Interviewer: The target is an ANTAR domain-containing protein from Streptomyces: MDFAATPDTPPPDPAPAADREVRRLETEVAQLHEAVASHAVVDQAIGVVVALAKTTPADGFQVLREISQHTNVKLRAVAGHLIAWTQGRPLPPDVAQALDAVLRRVTPHPPEADPPGDTE

The starting binder is a nanobody: QLQLQESGPGLVKPSETLSLTCTVSGGSVLIVAYAWGWIRQPPGKGLEWIGHILAGILTRYNPSLENRVTISVDTSKNQFSLKLSSVTAADTAVYYCAREAQIEERIFRIDYRGQGTLVTVSS

The two are predicted to dock like this:
């Protein structure tokens, strides 16, 4: 650090403490941006579930949690699969099965009088 | 065993809306692994894909028809339907409802089809 010594030189780099604070703030901003991005993916997937099941955002989040727990797939990954599916990608089979099971449970059905279309 | 049955008027006047319903038995129209679609075959011509609906909300239509087509689901009756507006004689065809399985990204294959119903567009 040979350029800190004279009054007629360009100012030296910021003090080490200021540099550490700037790096700390940059790290915190990056962490906040990542947190916001992660919540946005889950929020978008909640909207997909709300549309599929004709339900509330709170119930939509519970559906995502249930799928995540049943498949042992992280919540954000489940959300990403749902979003990709709306864009034309196939759902992973385990996620598709779990989603179907939840939707059958929360979506109104006709009364169970006779099997649909089965006649002997 | 899955069965698909088309129903609706066999005669539609020009400029009106063609409306068909497919009743699904032996499976749910909401199963997310499958799309529920419509195809047609005009007299003396090949099959033409009209469109499909996935999970009751995700629609995709043939670009040549998309301004006139609506496909929807009635979950309470386990049915899906086709509405094709502003019909002309060119829309005369045998119409089939179908189940589609996804084989690649955005690529589906029909694995079950109804017996078909002729719709004639005539004055």
């Amino acid at each position: 650090m040979d350029f800190a010594a004279t009054p007629d030189t360009p100012p030296p780099d910021p003090a080490p403490a200021a540099d550490r604070e700037v790096r700390r703030l940059e790290t915190e901003v990056a962490q906040l941006h990542e947190a916001v991005a992660s919540h946005a993916v889950v929020d978008q997937a909640i909207g997909v579930v709300v549309a599929l099941a004709k339900t509330t955002p709170a119930d939509g989040f519970q559906v995502l949690r249930e799928i995540s727990q049943h498949t042992n797939v992280k919540l954000r990954a489940v959300a990403g699969h749902l979003i990709a599916w709306t864009q034309g990608r196939p759902l992973p089979p385990d996620v598709a099965q779990a989603l179907d099971a939840v939707l059958r449970r929360v979506t109104p059905h006709p009364p169970e009088a006779d099997p649909p279309g089965d006649t002997e | 065993q899955l069965q698909l049955q088309e129903s609706g008027p066999g005669l539609v006047k020009p400029s009106e809306t063609l409306s068909l319903t497919c009743t699904v038995s032996g499976g749910s129209v909401l199963i997310v692994a499958y799309a529920w679609g419509w195809i047609r075959q005009p007299p003396g011509k090949g099959l033409e894909w009209i469109g499909h609906i996935l999970a009751g909300i995700l629609t995709r239509y043939n670009p040549s028809l998309e301004n006139r087509v609506t496909i929807s689901v009635d979950t309470s009756k386990n049915q899906f339907s086709l509405k094709l507006s502003s019909v002309t004689a060119a829309d005369t065809a045998v119409y089939y409802c179908a189940r589609e399985a996804q084989i690649e990204e955005r690529i589906f294959r029909i694995d079950y089809r109804g017996q078909g119903t002729l719709v004639t567009v005539s004055s």

Where do they meet?

Designer: The site combines helical target residues, including Leu52, Trp85 and Asp100, with a loop from Gly88 to Leu91. The nanobody's CDR1 and CDR2 loops mainly face the helices, while CDR3 faces the target loop. Numbering runs sequentially along each chain, without an antibody scheme. Every structure and effect on binding here is computed rather than measured.

Interviewer: Is arginine in place of Leu58 in CDR2 enhancing, neutral or detrimental?

Designer: Detrimental to predicted affinity. Leu58 rests against the target's Trp85 and Thr86, and the variant has no reliable placement. A charged side chain probably suits that aromatic patch less well.

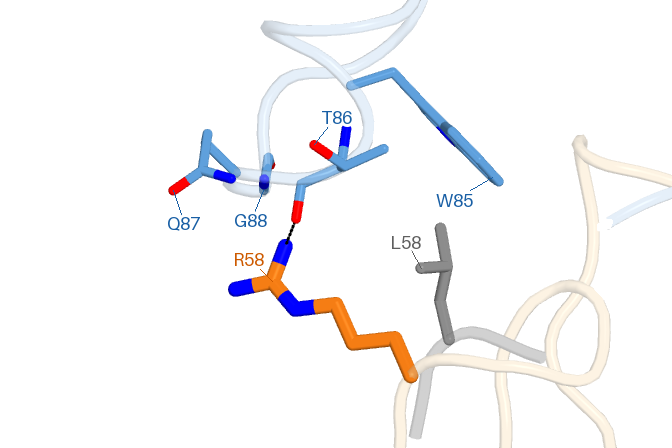
Arginine (orange) in place of Leu58 (gray), with target residues including Trp85 and Thr86 in blue. In every panel, a dashed line is a polar contact in that particular model; the text follows the consensus of the predictions, so the two can differ.

Interviewer: True or false: phenylalanine in place of Ala55 in CDR2, with leucine in place of Arg106 in CDR3, weakens binding.

Designer: True, it is predicted to bind less tightly. Ala55 touches the target's Trp85, while Arg106 hydrogen-bonds to the target backbone at Gln87 and Gly88. Crowding or a lost polar contact could be responsible, but the new arrangement is uncertain.

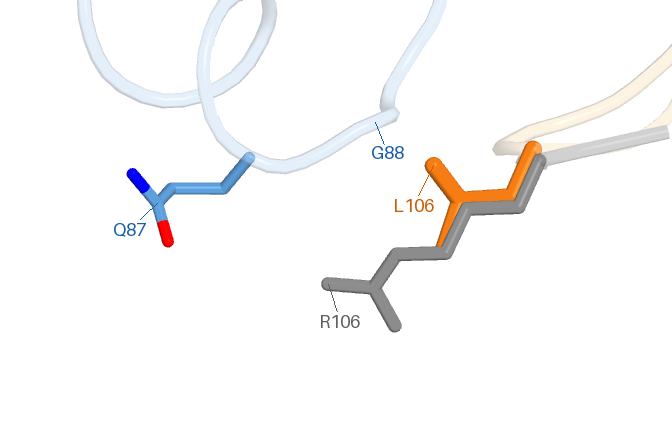
Leucine in place of Arg106, overlaid on the earlier pose beside target Gln87 and Gly88.

Interviewer: Is alanine in place of the binder's Arg106, alone, a downgrade?

Designer: Yes, a predicted downgrade, with no dependable pose. Alanine can still make backbone hydrogen bonds, so the loss may involve the polar side chain that reaches the target's Gln87.

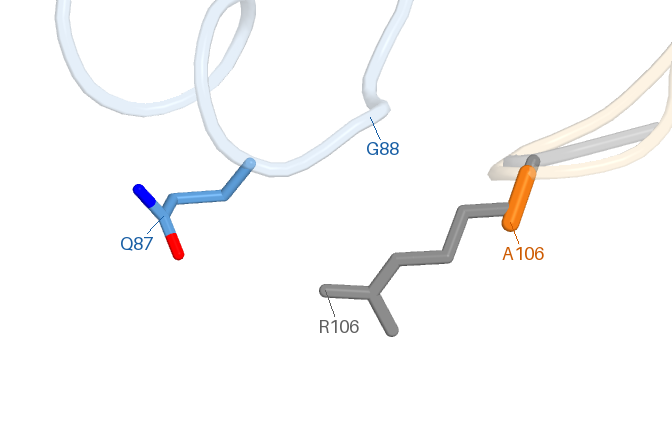
Alanine in place of Arg106, near target Gln87 and Gly88.

Interviewer: How would you classify valine in place of Gly26 and arginine in place of Val32 in CDR1, plus valine in place of Ala55 in CDR2?

Designer: Strongly detrimental in the prediction, which settles on no convincing complex. Val32 nestles among the target's Trp85, Leu91, Ala96 and Leu99, where burying a charge should be costly. Gly26 only grazes the target and Ala55 adjoins its Trp85, but either mutation could contribute.

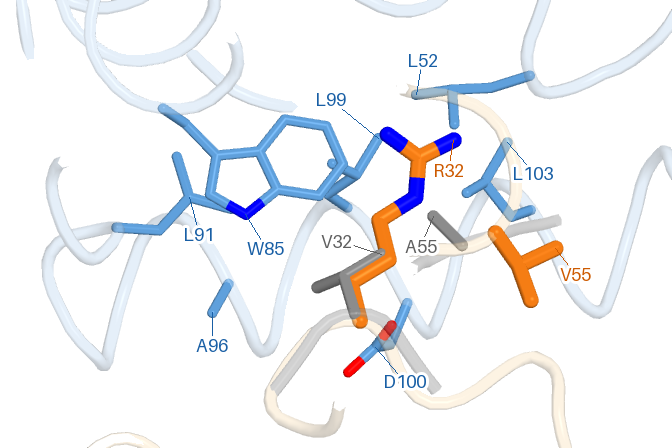
Arginine in place of Val32 and valine in place of Ala55, overlaid on the earlier pose near target Trp85, Leu91 and Leu99.

Interviewer: True or false: serine in place of Ala33 in CDR1 loosens binding.

Designer: False; modelled binding is tighter, and this becomes the running best. Alanine brushes the target's Asp100, and serine brushes both that and Ala96, while the binder's Val32 loses its packing against Asp100. A hydroxyl may suit the acidic neighbour, though these faint contacts don't explain the gain.

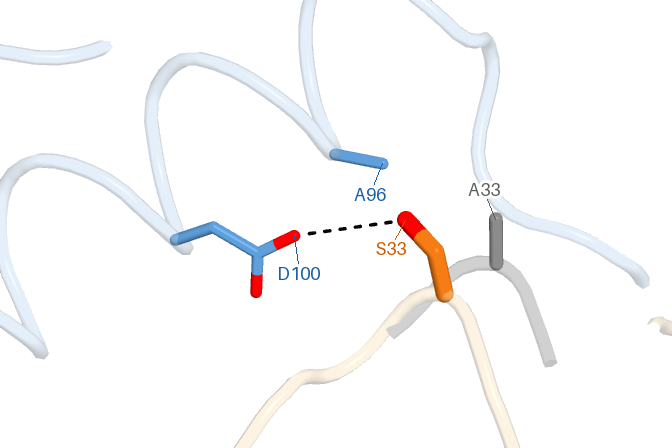
Serine in place of Ala33, beside target Ala96 and Asp100.

Interviewer: Within CDR1, take arginine in place of Leu30, serine in place of Ile31 and threonine in place of Ser33. Is that a downgrade?

Designer: No, a predicted upgrade, and all three carry forward. Arg30 keeps leucine's contact with the target's Thr107, adds one with its Arg104 and hydrogen-bonds to its Leu103 backbone. Ser31 and Thr33 make only glancing contacts. Polar residues may suit this edge better, but no single mutation can take the credit.

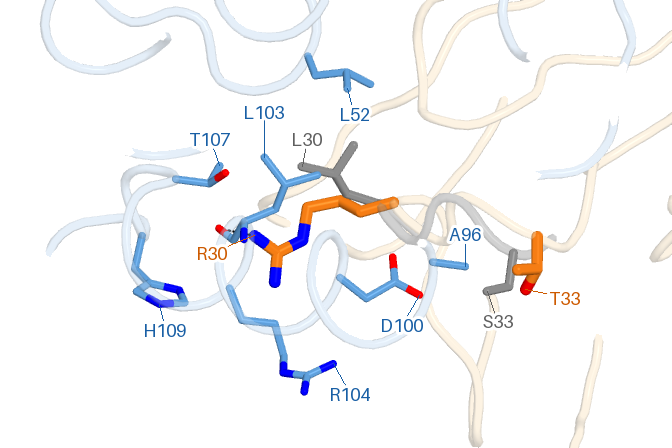
Arginine in place of Leu30 and threonine in place of Ser33, with target Ala96, Leu103, Arg104 and Thr107.

Interviewer: What about glycine in place of the binder's Ala55, with asparagine in place of its Arg106: enhancing, neutral or detrimental?

Designer: Enhancing, as computed, giving a new running best. Locally, contact shrinks: Gly55 only skims the target's Leu52 and Trp85, and Asn106 keeps the backbone bond to its Gly88 but loses the bond to Gln87. The binder's Arg30 also leaves target Thr107. However, Ser31 and Thr33 in CDR1 now hydrogen-bond to target Asp100, and Val32 reaches target Leu52. The pair may let the nanobody seat itself better.

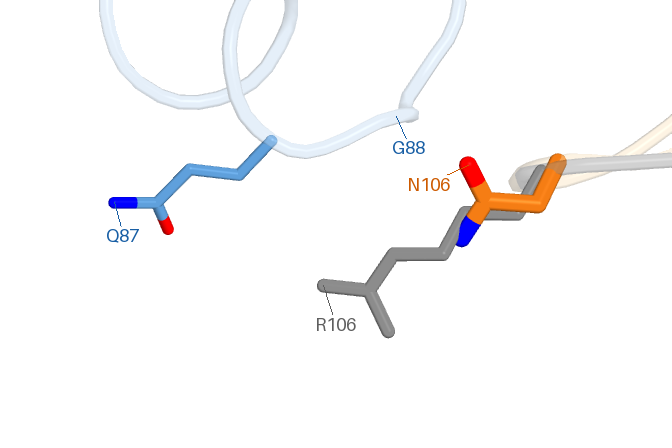
Asparagine in place of Arg106, beside target Gln87 and Gly88.

Interviewer: True or false: the nanobody binds less tightly with arginine in place of Gly55, proline in place of Ile57 and aspartate in place of Glu104.

Designer: True, far less tightly by prediction, and its position is unresolved. Ile57 normally covers the target's Ala51 and Leu52. Proline could distort CDR2 there, and arginine could crowd the space beside target Trp85. Glu104, in CDR3, has only a faint contact with target Pro90 to lose.

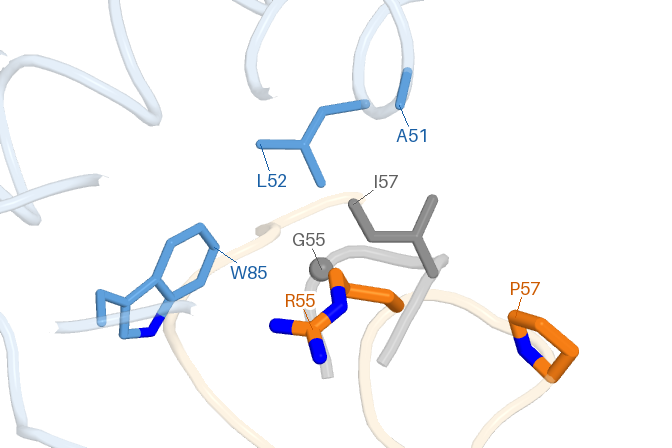
Arginine in place of Gly55 and proline in place of Ile57, near target Ala51, Leu52 and Trp85.

Interviewer: Should a binder with tyrosine in place of Ser31, tyrosine in place of Gln102 and glutamine in place of Glu104 count as a downgrade?

Designer: Yes, a large predicted downgrade. Tyr31 lies against the target's Asp100 and bonds to its Arg104, but serine's hydrogen bond to Asp100 is gone. Tyr102 meets the target's Arg89 and Pro90, without glutamine's bond to the Gly88 backbone, and Gln104 makes no lasting contact. Added packing apparently fails to repay those particular bonds.

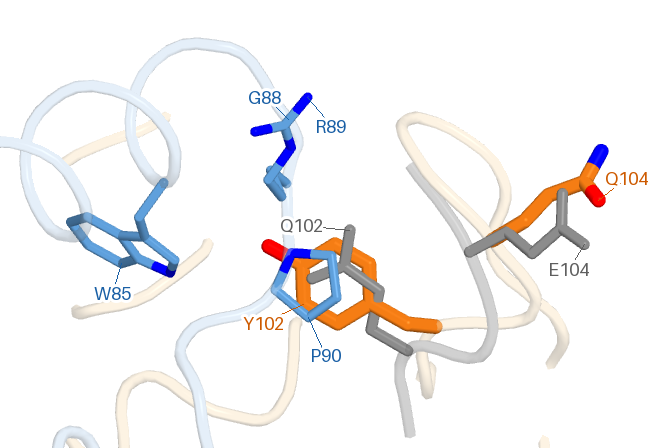
Tyrosine in place of Gln102 and glutamine in place of Glu104, by target Gly88, Arg89 and Pro90.

Interviewer: Classify threonine in place of Ser31 together with serine in place of Thr33, in CDR1.

Designer: Neutral for predicted affinity, so the running best stays. Both positions keep a hydroxyl and a hydrogen bond to the target's Asp100, which probably explains the tolerance, although the binder's Val32 loses a backbone bond to target Trp85.

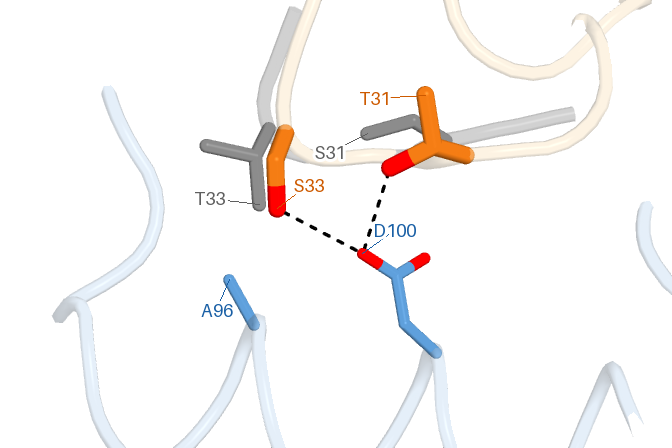
Threonine in place of Ser31 and serine in place of Thr33, with target Ala96 and Asp100.

Interviewer: True or false: threonine in place of the binder's Ser31, by itself, weakens binding.

Designer: False; expected binding is roughly equal, and the mutation isn't kept. The bond to target Asp100 survives, while Val32's backbone bond to target Trp85 again disappears. The extra methyl group seems to bring no net benefit.

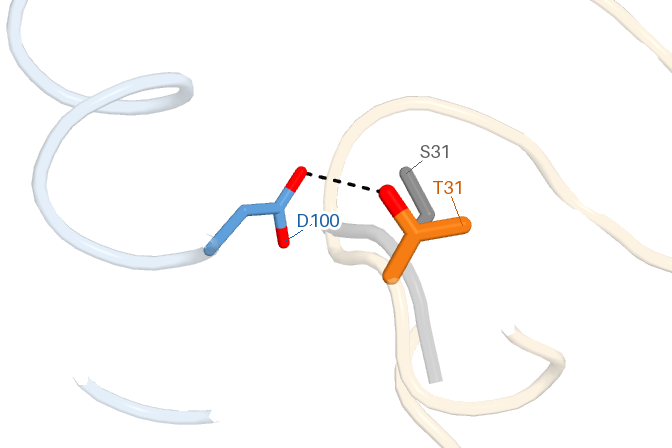
Threonine in place of Ser31, beside target Asp100.

Interviewer: Is it a downgrade to give the binder isoleucine in place of Thr33, isoleucine in place of Leu54 and asparagine in place of Glu105?

Designer: Yes, a steep one in the prediction. Ile33 touches the target's Ala96 and Asp100 but has no hydroxyl to bond with. Ile54 still meets target Trp85. Asn105 keeps contact with target Arg89 but loses Gly88, along with the negative charge that complements arginine. Either polar loss could matter, as could the altered branching at 54.

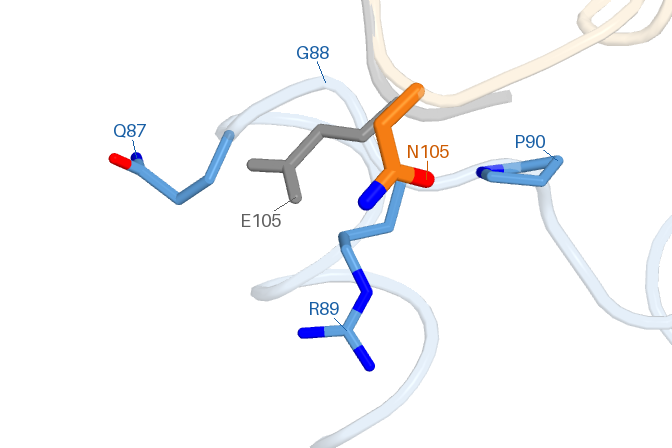
Asparagine in place of Glu105, near target Gly88, Arg89 and Pro90.

Interviewer: How do you class aspartate in place of Arg30 and glycine in place of Leu54 on the binder?

Designer: Highly detrimental to computed affinity, with no trustworthy pose. Arg30 sits only loosely against the target in the running best, whereas Leu54 leans on target Trp85. Glycine removes that hydrophobic support and may loosen CDR2, though the charge reversal could hurt too.

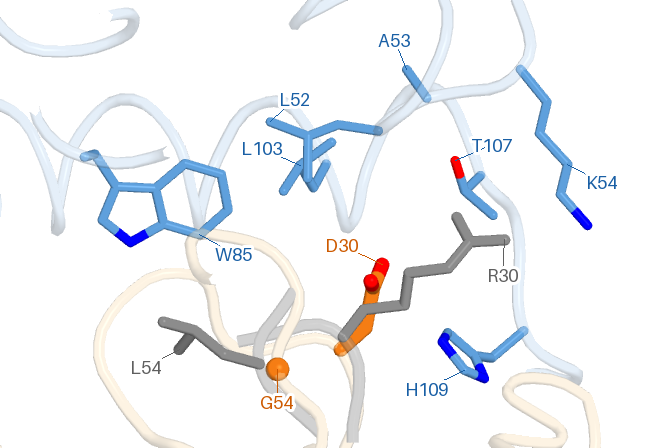
Aspartate in place of Arg30 and glycine in place of Leu54, overlaid on the earlier pose near target Leu52, Trp85 and Leu103.

Interviewer: True or false: arginine in place of Val32 and leucine in place of Thr33, both in CDR1, reduce affinity.

Designer: True, predicted affinity falls sharply, and no clear binding mode emerges. Arginine would push a long, charged chain into valine's hydrophobic pocket, while leucine cannot supply threonine's hydrogen bond to target Asp100. Both are plausible causes.

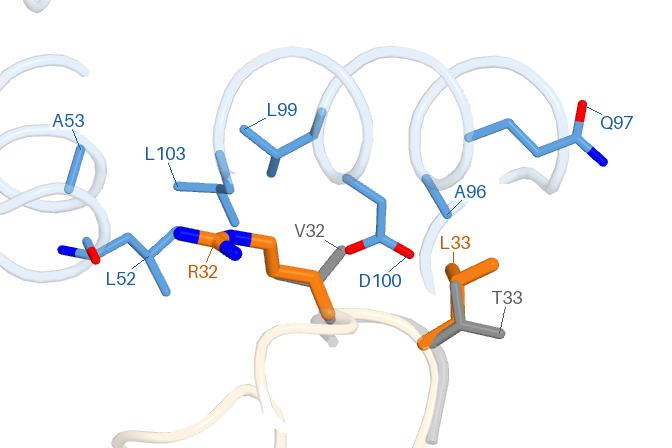
Arginine in place of Val32 and leucine in place of Thr33, overlaid on the earlier pose near target Ala96, Leu99 and Asp100.

Interviewer: Would glutamine in place of Val32, leucine in place of Gly55 and aspartate in place of Glu105 downgrade the binder?

Designer: Yes, severely, according to the prediction, which leaves the pose in doubt. Glutamine brings a polar amide to the pocket, leucine adds bulk near target Leu52 and Trp85, and aspartate shortens the reach toward target Arg89. Their effects can't be separated.

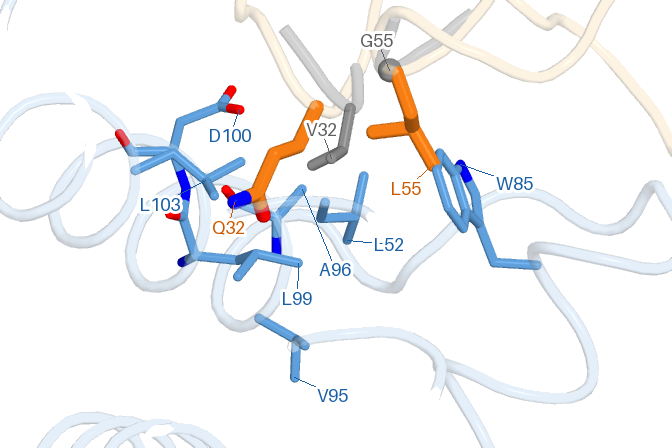
Glutamine in place of Val32 and leucine in place of Gly55, overlaid on the earlier pose near target Leu52, Trp85 and Leu99.

Interviewer: Classify this CDR1 variant: aspartate in place of Gly27, isoleucine in place of Val32 and glutamate in place of Thr33.

Designer: Very detrimental to modelled binding, and the nanobody sits differently. Ile32 retains only the target's Leu52 and Trp85 from valine's contacts. Glu33 loses the bond to target Asp100, and position 27 has no stable contact before or after. Repulsion from Asp100 or an overfilled pocket might drive the shift.

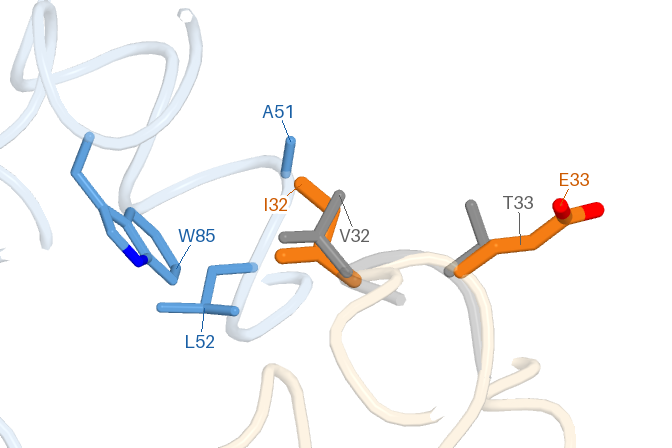
Isoleucine in place of Val32 and glutamate in place of Thr33, with the old binder overlaid on the new pose near target Ala51, Leu52 and Trp85.

Interviewer: Which variant ranks highest overall?

Designer: The one carrying Arg30, Ser31, Thr33, Gly55 and Asn106. Its interface is confidently modelled, and its predicted binding is far better than the starting design's.

Its sequence is: QLQLQESGPGLVKPSETLSLTCTVSGGSVRSVTYAWGWIRQPPGKGLEWIGHILGGILTRYNPSLENRVTISVDTSKNQFSLKLSSVTAADTAVYYCAREAQIEENIFRIDYRGQGTLVTVSS

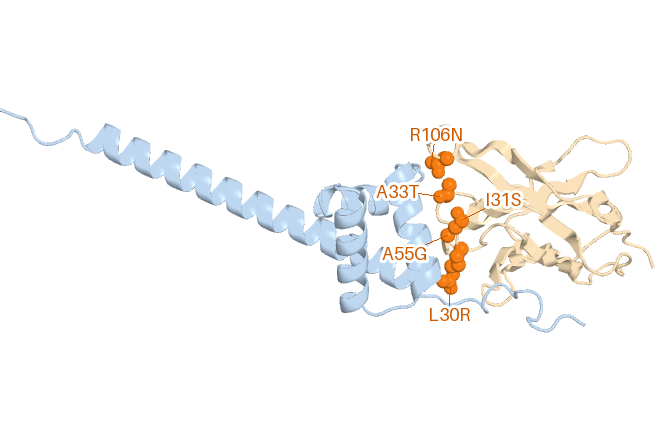
The whole final complex, with the target pale blue, the binder pale orange and side chains that differ from the start as orange spheres.

Interviewer: What does this target want from a binder?

Designer: In CDR1, the predictions favor valine at 32, filling the pocket formed by the target's Leu52, Trp85, Leu91, Ala96 and Leu99. On either side, they favor serine or threonine at 31 and 33, hydrogen-bonding to target Asp100.

In CDR2, they favor hydrophobic Leu54, Ile57 and Leu58 over the target's Trp85 and Leu52 patch, with a tiny residue at 55. In CDR3, polar Gln102 and Asn106 bond to the target's Gly88 backbone, and Glu105 lies against its Arg89.

They argue against arginine at binder position 58 and alanine at 106. Variants with polar residues at 32, bulk at 55, or no small hydroxyl side chain at 31 or 33 once those bonds have formed also fare poorly, though that evidence comes from combined mutations.